# Fitting a nanobody to a beta helix protein

The target is a right-handed beta helix domain-containing protein from unclassified Bacteroidota. All structures and binding outcomes here come from computation, not measurement.

Target sequence: MDNATVLSSDFGIGHLWECGAGFSFEENDFSKYFDGPVSNYFGIIINNSEAVNEVYKNNFSGLSYANYADRKNWGGTDYEGPTYYCNENEKNYADFYVVDKLLNHSPHSGIVSFQGDDNHVAGNTSTQNEARWHFYNGGEHLVAYYYNQNNSIEIPELSKTHHVARVPKNLTYTCPSHYGGSADL

Starting nanobody: QVQLQESGGGLVQAGGSLRLTCALSERTFPILAMGWFRQPPGKEREFVASLDLVFGTTHYTDSVKGRFTISRDNAENTLYLQMNSLKTEDTAVYYCAAEGPGPLDDPGSYDYWGQGTQVTVSS

Here is the predicted structure of the unmutated complex.
């Protein structure tokens, strides 16, 4: 968390991560504590971070944008960029939102092309059907999003996705905690 | 739905100043970016200035840098374009635009547009 910053301004409040080594946000609770004067509540903002990054097993509740990725967050490979695994989303306007607010597109705009793969689903959930966007990808490159089709709260609704290839699988990701020794490495 | 209304256009002599105002009359979801575009007579709409509402950063087309200033008043939900040292080539219909996931200088990136306000700069 050495490079993370709390963004607090007239425009919004959230946790900002910019330009640095790879990072991991794990098992945190990001929620709106009260209605304030700001227009937007952000969970995690990732801005110009092209490294291998992981947002894992967090709770995002009552936010404007739970995970907001802007500008250059793709390192150019299948695995360099933010991956969003096992997060629990509830009552957000957007659960995962990718944009590119540069004047010109960069080949490194957006995020990594894969959220999961044939052997590993993303495991994110949305337990309230209030979100406008489960996953919005405003980047040039398509994002393949792998999900467990047998768990209804893991299914990203077609009408709530944009520029995302929804890849259904018959796989369960147990989403182990990294703190309690339940995930033997 | 977001509704945008420009005002503050008019006739001004070269070297003069105008301030354009864009009022957002209603907002049902968070807005992340706003911008100003212009359409000169007989030409396509072109980028003037933008404001990234998340980071508060501004961008300008080269021909207006140092002369135009984009700003926002959060309390009033209002975007401004202060235009100083106006030139005859600044004559255009000026449009306010809001919300878009793509490049800030691409009119196709913006979802909501105002009706436009005429700015005429006489020599």
């Amino acid at each position: 968390m050495d490079n993370a910053t709390v963004l607090s301004s007239d425009f919004g409040i959230g946790h900002l991560w910019e330009c640095g080594a790879g990072f991991s946000f794990e098992e945190n609770d990001f929620s709106k504590y009260f209605d304030g004067p700001v227009s937007n509540y952000f969970g995690i903002i990732i801005n110009n971070s092209e490294a291998v990054n992981e947002v894992y097993k967090n709770n995002f509740s009552g936010l404007s944008y739970a995970n907001y990725a802007d500008r250059k967050n793709w390192g150019g490979t299948d695995y360099e960029g933010p991956t969003y695994y096992c997060n629990e989303n509830e009552k957000n306007y957007a659960d995962f939102y990718v944009v590119d607010k540069l004047l010109n597109h960069s080949p490194h705009s957006g995020i990594v092309s894969f959220q999961g793969d044939d052997n590993h689903v993303a495991g994110n959930t949305s337990t309230q059907n209030e979100a406008r966007w489960h996953f919005y990808n405003g980047g040039e490159h398509l994002v393949a999003y792998y999900y467990n089709q047998n768990n209804s709260i893991e299914i990203p609704e077609l009408s709530k996705t944009h520029h995302v290839a929804r890849v259904p699988k018959n796989l369960t990701y147990t989403c182990p905690s990294h703190y309690g020794g339940s995930a033997d490495l | 739905q977001v509704q945008l209304q420009e005002s503050g256009g008019g006739l001004v002599q070269a070297g003069g100043s105008l301030r354009l105002t864009c009022a957002l009359s209603e907002r049902t979801f968070p807005i992340l970016a706003m911008g100003w575009f212009r359409q000169p007579p007989g030409k396509e709409r072109e980028f003037v200035a933008s404001l990234d509402l998340v980071f508060g950063t501004t961008h300008y087309t080269d021909s207006v840098k140092g002369r135009f200033t984009i700003s926002r008043d959060n309390a009033e939900n209002t975007l401004y374009l202060q235009m100083n040292s106006l030139k005859t080539e600044d004559t255009a219909v000026y449009y306010c635009a809001a919300e878009g996931p793509g490049p800030l200088d691409d009119p196709g990136s913006y979802d909501y547009w105002g009706q436009g306000t005429q700015v005429t700069v006489s020599s």

Numbering runs sequentially along each chain. The nanobody engages with all three binding loops. In CDR1, Pro30 and Leu32 rest on an aromatic patch formed by target Phe42, Tyr65, Tyr68, Tyr93 and Tyr97. In CDR2, Asp52 forms salt bridges with target Arg71 and Lys101, while Phe55 lies against target Leu16, Asn47 and Arg71. CDR3 follows the target loop from Asp100 to His105.

## 1. What do Ile31Asn and Ala33Tyr do?

Prediction: The variant ranks lower than the start, which remains the running best. Originally, these CDR1 residues only graze target Asn40 and Lys101, respectively. With a polar amide and a bulky ring in their place, the nanobody cannot be positioned reliably, so the cause is unclear.

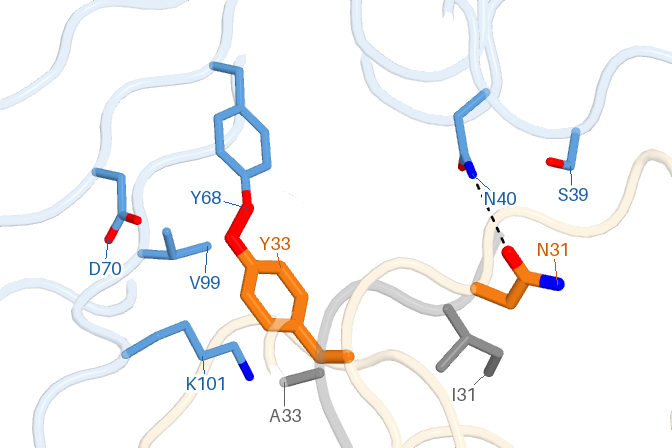
Ile31Asn and Ala33Tyr, old side chains gray and new ones orange, near target Asn40, Tyr68 and Lys101 in blue. Each close-up shows one of several predicted models, with close polar atoms joined by dashes; a bond that most other predictions lack is treated as absent in the text.

## 2. How does Leu32Phe fare?

Prediction: The change is computed to be unfavorable and is dropped. Leucine touches target Phe42, Tyr65, Tyr68 and Tyr97. A rigid ring may be too large here, though the modelled complex is too uncertain to confirm it.

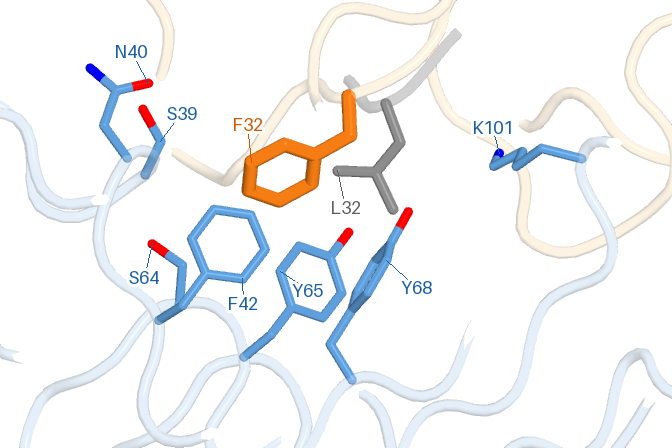
Leu32Phe near target Phe42, Tyr65 and Tyr68.

## 3. What happens with Pro101Asn?

Prediction: This CDR3 change is predicted to improve binding and joins the running best. Proline sits against target Val99 and Tyr136, with a backbone hydrogen bond to target Asp100. Asparagine only brushes target Tyr97, Val99 and Tyr136, so the contacts do not explain the gain.

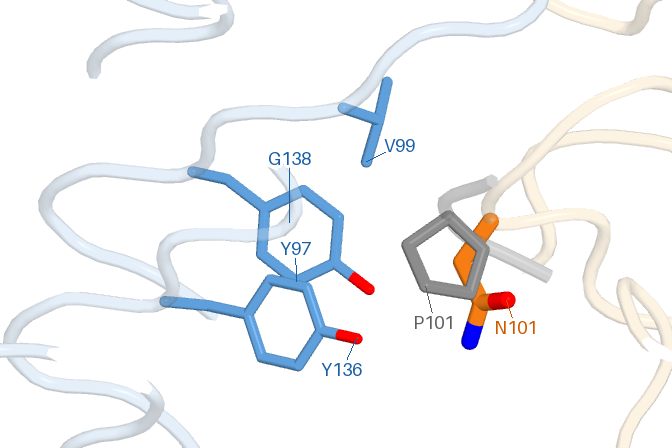
Pro101Asn beside target Tyr97, Val99 and Tyr136.

## 4. What does Phe55Trp do?

Prediction: The variant ranks about the same and is not kept. Both rings contact target Leu16, Ile45, Asn47 and Arg71. Tryptophan's ring NH adds a hydrogen bond to target Asp70, without evident benefit.

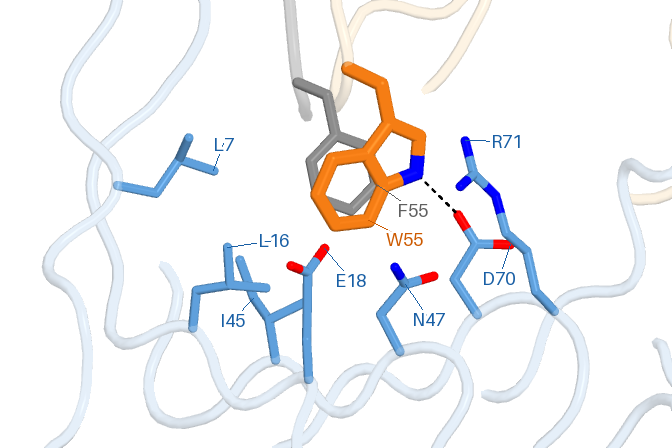
Phe55Trp among target Ile45, Asn47, Asp70 and Arg71.

## 5. What about Leu32Ile with Phe55Trp?

Prediction: The pair is predicted to strengthen binding, and both carry forward. Binder Trp55 again bonds to target Asp70. Ile32 leaves target Phe42 but keeps the three tyrosines, while binder Glu99 and Asn101 gain hydrogen bonds to target Tyr93 and Tyr136, respectively. Since tryptophan alone is neutral, isoleucine appears to make the difference, at least alongside it.

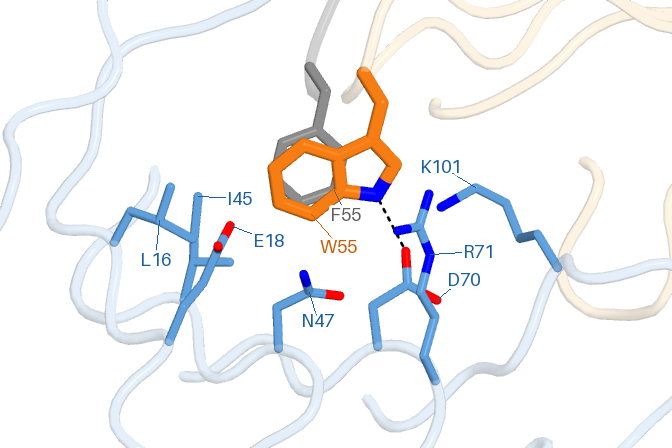
Phe55Trp near target Asn47, Asp70 and Arg71.

## 6. How do Glu99Asp and Leu104Phe fare?

Prediction: The variant ranks higher and becomes the running best. The shorter Asp99 loses the hydrogen bond to target Tyr93. Phe104 keeps a backbone hydrogen bond with target Lys101 but shifts its packing from that lysine to target Leu102 and Leu103. Leucines plausibly suit a nonpolar ring, although neither change is tested alone.

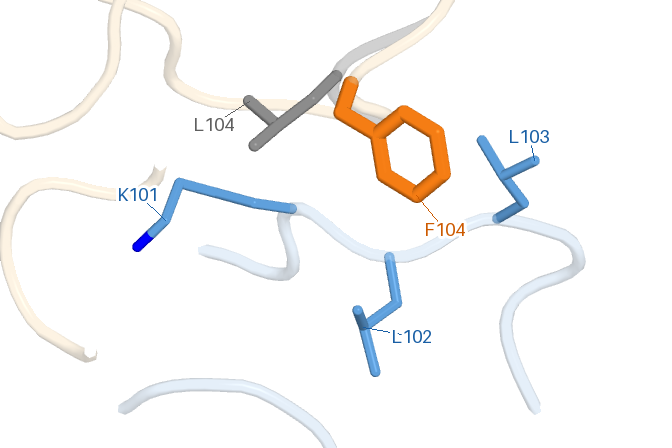
Leu104Phe beside target Lys101, Leu102 and Leu103.

## 7. What happens with Ile32Gly?

Prediction: The variant is expected to be a weaker binder, so isoleucine stays. Glycine makes a backbone hydrogen bond to target Lys101 but has no side chain to cover target Tyr65 and Tyr68, which probably accounts for the loss.

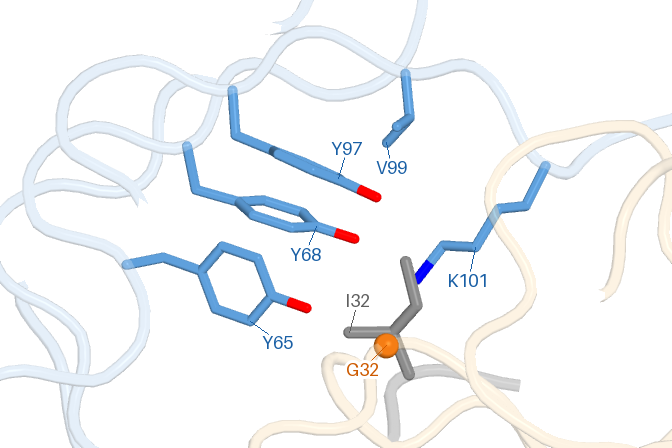
Ile32Gly near target Tyr65, Tyr68 and Lys101.

## 8. What does Asn101Gly do?

Prediction: It is predicted to impair binding severely and is discarded. In the running best, asparagine both leans on and hydrogen-bonds to target Tyr136. Glycine only skims that surface, and binder Phe104 loses its backbone bond to target Lys101. Added flexibility may unsettle CDR3.

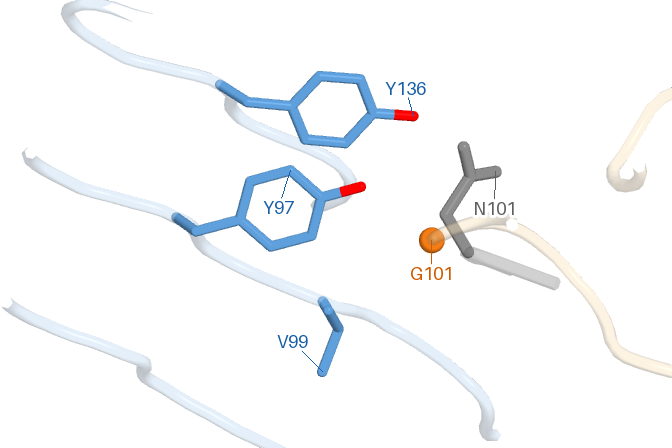
Asn101Gly beside target Tyr97, Val99 and Tyr136.

## 9. What about Pro30Asn with Gly102Asn?

Prediction: The variant ranks far lower, and neither change is kept. Asn30 hydrogen-bonds to target Asn40, Ser64 and Tyr65 but lacks proline's packing against the last two. Asn102 bonds to the backbone of target Asp100 and Gly138, where glycine made little contact. However, binder Phe29, Pro103 and Phe104 each lose an interaction. The new polar bonds may not repay those losses and the cost of shedding water.

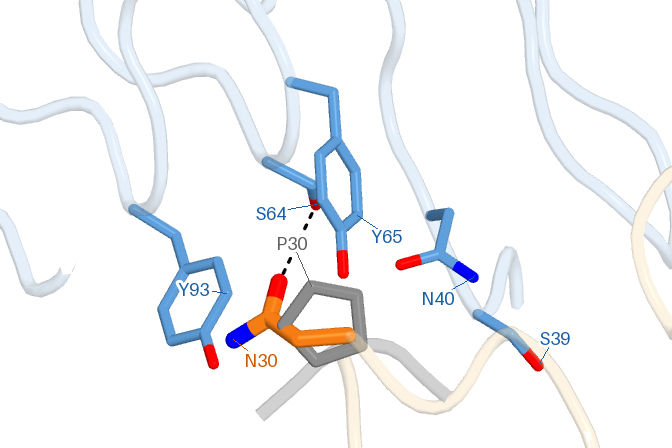
Pro30Asn among target Asn40, Ser64, Tyr65 and Tyr93.

## 10. How does Ile32Leu fare?

Prediction: Restoring leucine is computed to be unfavorable, so Ile32 remains. Leucine reaches target Phe42 and Tyr97 as well as Tyr65 and Tyr68, yet binder Asn101 loses its hydrogen bond to target Tyr136. Isoleucine's shape may let CDR3 sit better.

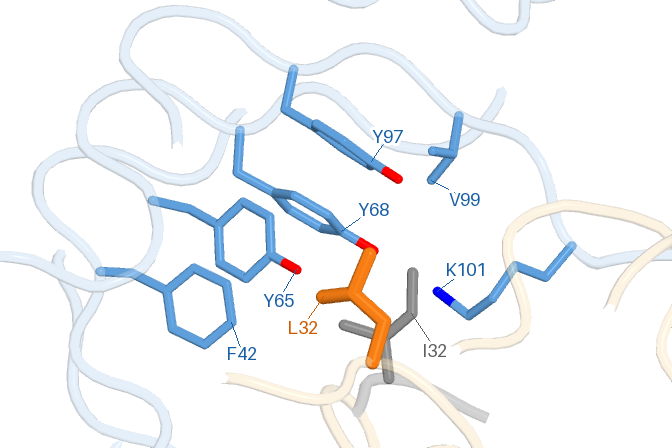
Ile32Leu among target Phe42, Tyr65, Tyr68 and Tyr97.

## 11. What do Phe29Leu and Phe104Thr do?

Prediction: Together they are predicted to weaken binding and are dropped. Leu29 preserves the contact with target Tyr93. Thr104 rests against target Lys101, giving up the backbone bond there and the contacts with target Leu102 and Leu103. A small polar side chain may suit those leucines poorly, though either change could contribute.

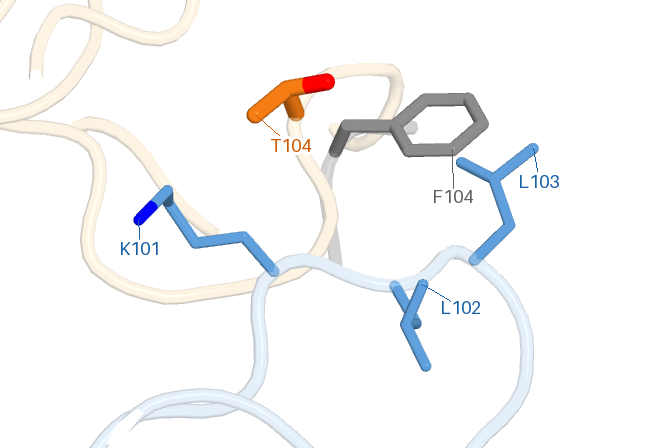
Phe104Thr beside target Lys101, Leu102 and Leu103.

## 12. What happens with Ile31Tyr?

Prediction: The variant is expected to be a stronger binder and becomes the running best. Both residues hydrogen-bond to target Asn40 through their backbone, and the ring finds no new partner, so the contacts leave this gain unexplained.

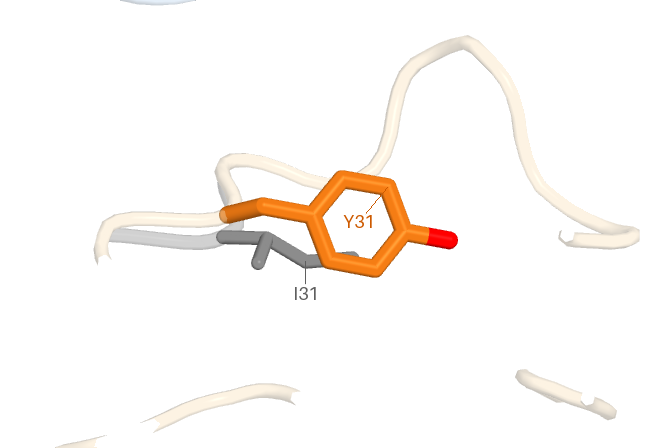
Ile31Tyr, with the previous binder overlaid on the new pose and no target residue near enough to draw.

## 13. How do Asp52Glu and Leu53Ile fare?

Prediction: The pair is computed to be strongly unfavorable and is set aside. The longer Glu52 moves its salt bridge from target Lys101 to Arg71 and escapes the like charge of target Asp70. Ile53 meets target Phe11, whereas leucine has no lasting partner. The lysine pairing may matter, but the two changes cannot be separated.

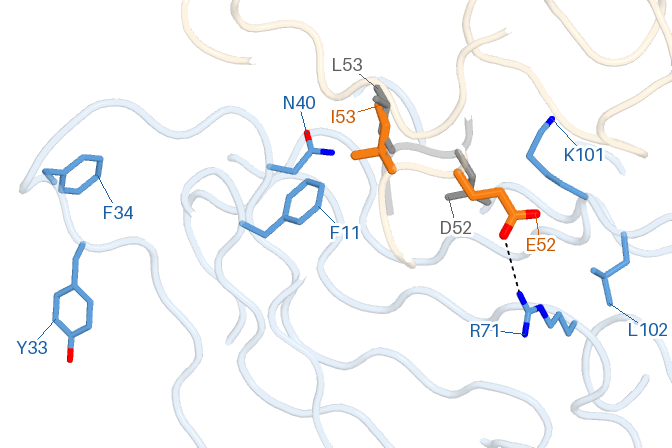
Asp52Glu and Leu53Ile near target Phe11, Arg71 and Lys101.

## 14. What about Phe29Asn with Pro30Ile?

Prediction: Binding is predicted to weaken sharply, so the running best stands. Asn29 loses phenylalanine's contact with target Tyr93. Ile30 still touches that tyrosine but loses both the packing and the backbone bond to target Tyr65. Together, they probably loosen CDR1's hold on the aromatic patch.

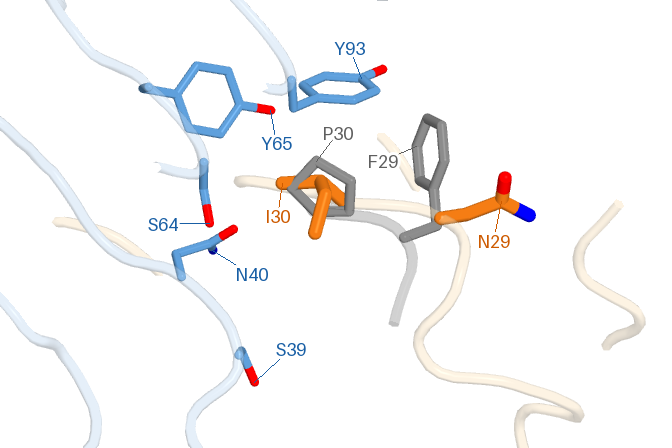
Phe29Asn and Pro30Ile near target Ser64, Tyr65 and Tyr93.

## 15. What do Leu53Val and Gly56Met do?

Prediction: The variant ranks lower and is not kept. Neither original residue contacts the target consistently. Met56 does not either, and Val53 only grazes target Phe11 and Asn40, so the contacts offer no clear cause.

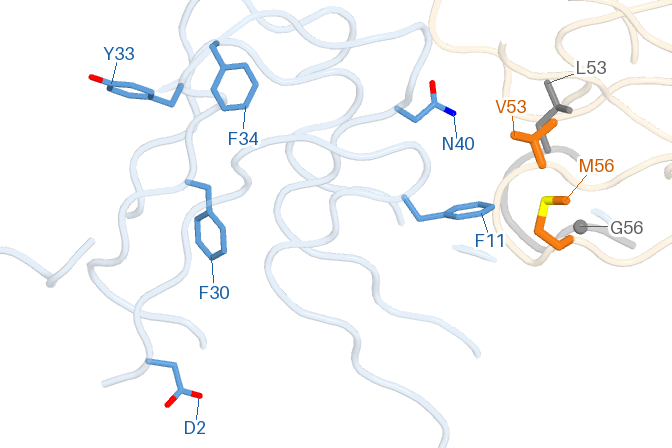
Leu53Val and Gly56Met with target Phe11, Tyr33, Phe34 and Asn40.

## 16. How do Ile32Leu and Leu53Phe fare?

Prediction: The variant is expected to be a much weaker binder and is rejected. Leu32 again adds target Phe42 and Tyr97 but loses a backbone bond to target Lys101, while Phe53 gains only a glancing contact with target Phe11. Leucine alone ranks lower in variant 10, so it may explain part of the drop.

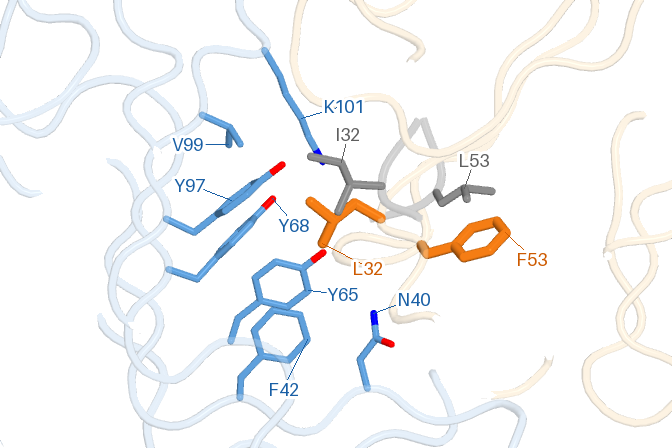
Ile32Leu and Leu53Phe with target Phe42, Tyr65, Tyr68 and Lys101.

## What does this target want from a binder?

The overall best is variant 12, which ranks far higher than the start and has a confidently modelled interface. It carries Ile31Tyr, Leu32Ile, Phe55Trp, Glu99Asp, Pro101Asn and Leu104Phe.

Final nanobody: QVQLQESGGGLVQAGGSLRLTCALSERTFPYIAMGWFRQPPGKEREFVASLDLVWGTTHYTDSVKGRFTISRDNAENTLYLQMNSLKTEDTAVYYCAADGNGPFDDPGSYDYWGQGTQVTVSS

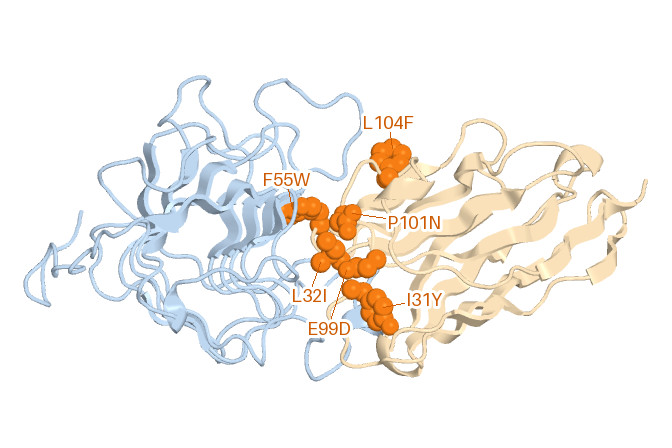
The final complex, with the target pale blue, the binder pale orange and the changed side chains as orange spheres.

In CDR1, the predictions favor nonpolar side chains against the target's tyrosines: Phe29 on Tyr93, Pro30 on Tyr65 and Tyr93, and Ile32 on Tyr65 and Tyr68. Shape seems important at binder position 32, where isoleucine outranks leucine and glycine, and phenylalanine falls below leucine. Tyrosine is preferred to isoleucine at binder position 31, for unclear reasons.

In CDR2, they favor keeping the short acid Asp52 paired with target Lys101, along with binder Leu53 and Gly56, though these are only tested in pairs of changes. Binder Val54 covers target Phe42 and Tyr68, and an aromatic ring at position 55 lies against target Ile45, Asn47 and Arg71.

In CDR3, they favor the amide of Asn101 at target Tyr136 and, less certainly, the nonpolar ring of Phe104 against target Leu102 and Leu103.

The predictions argue against glycine at binder positions 32 and 101, and against trading nonpolar packing for polar side chains. Extra contacts alone are a poor guide, since several variants gain them and still rank lower.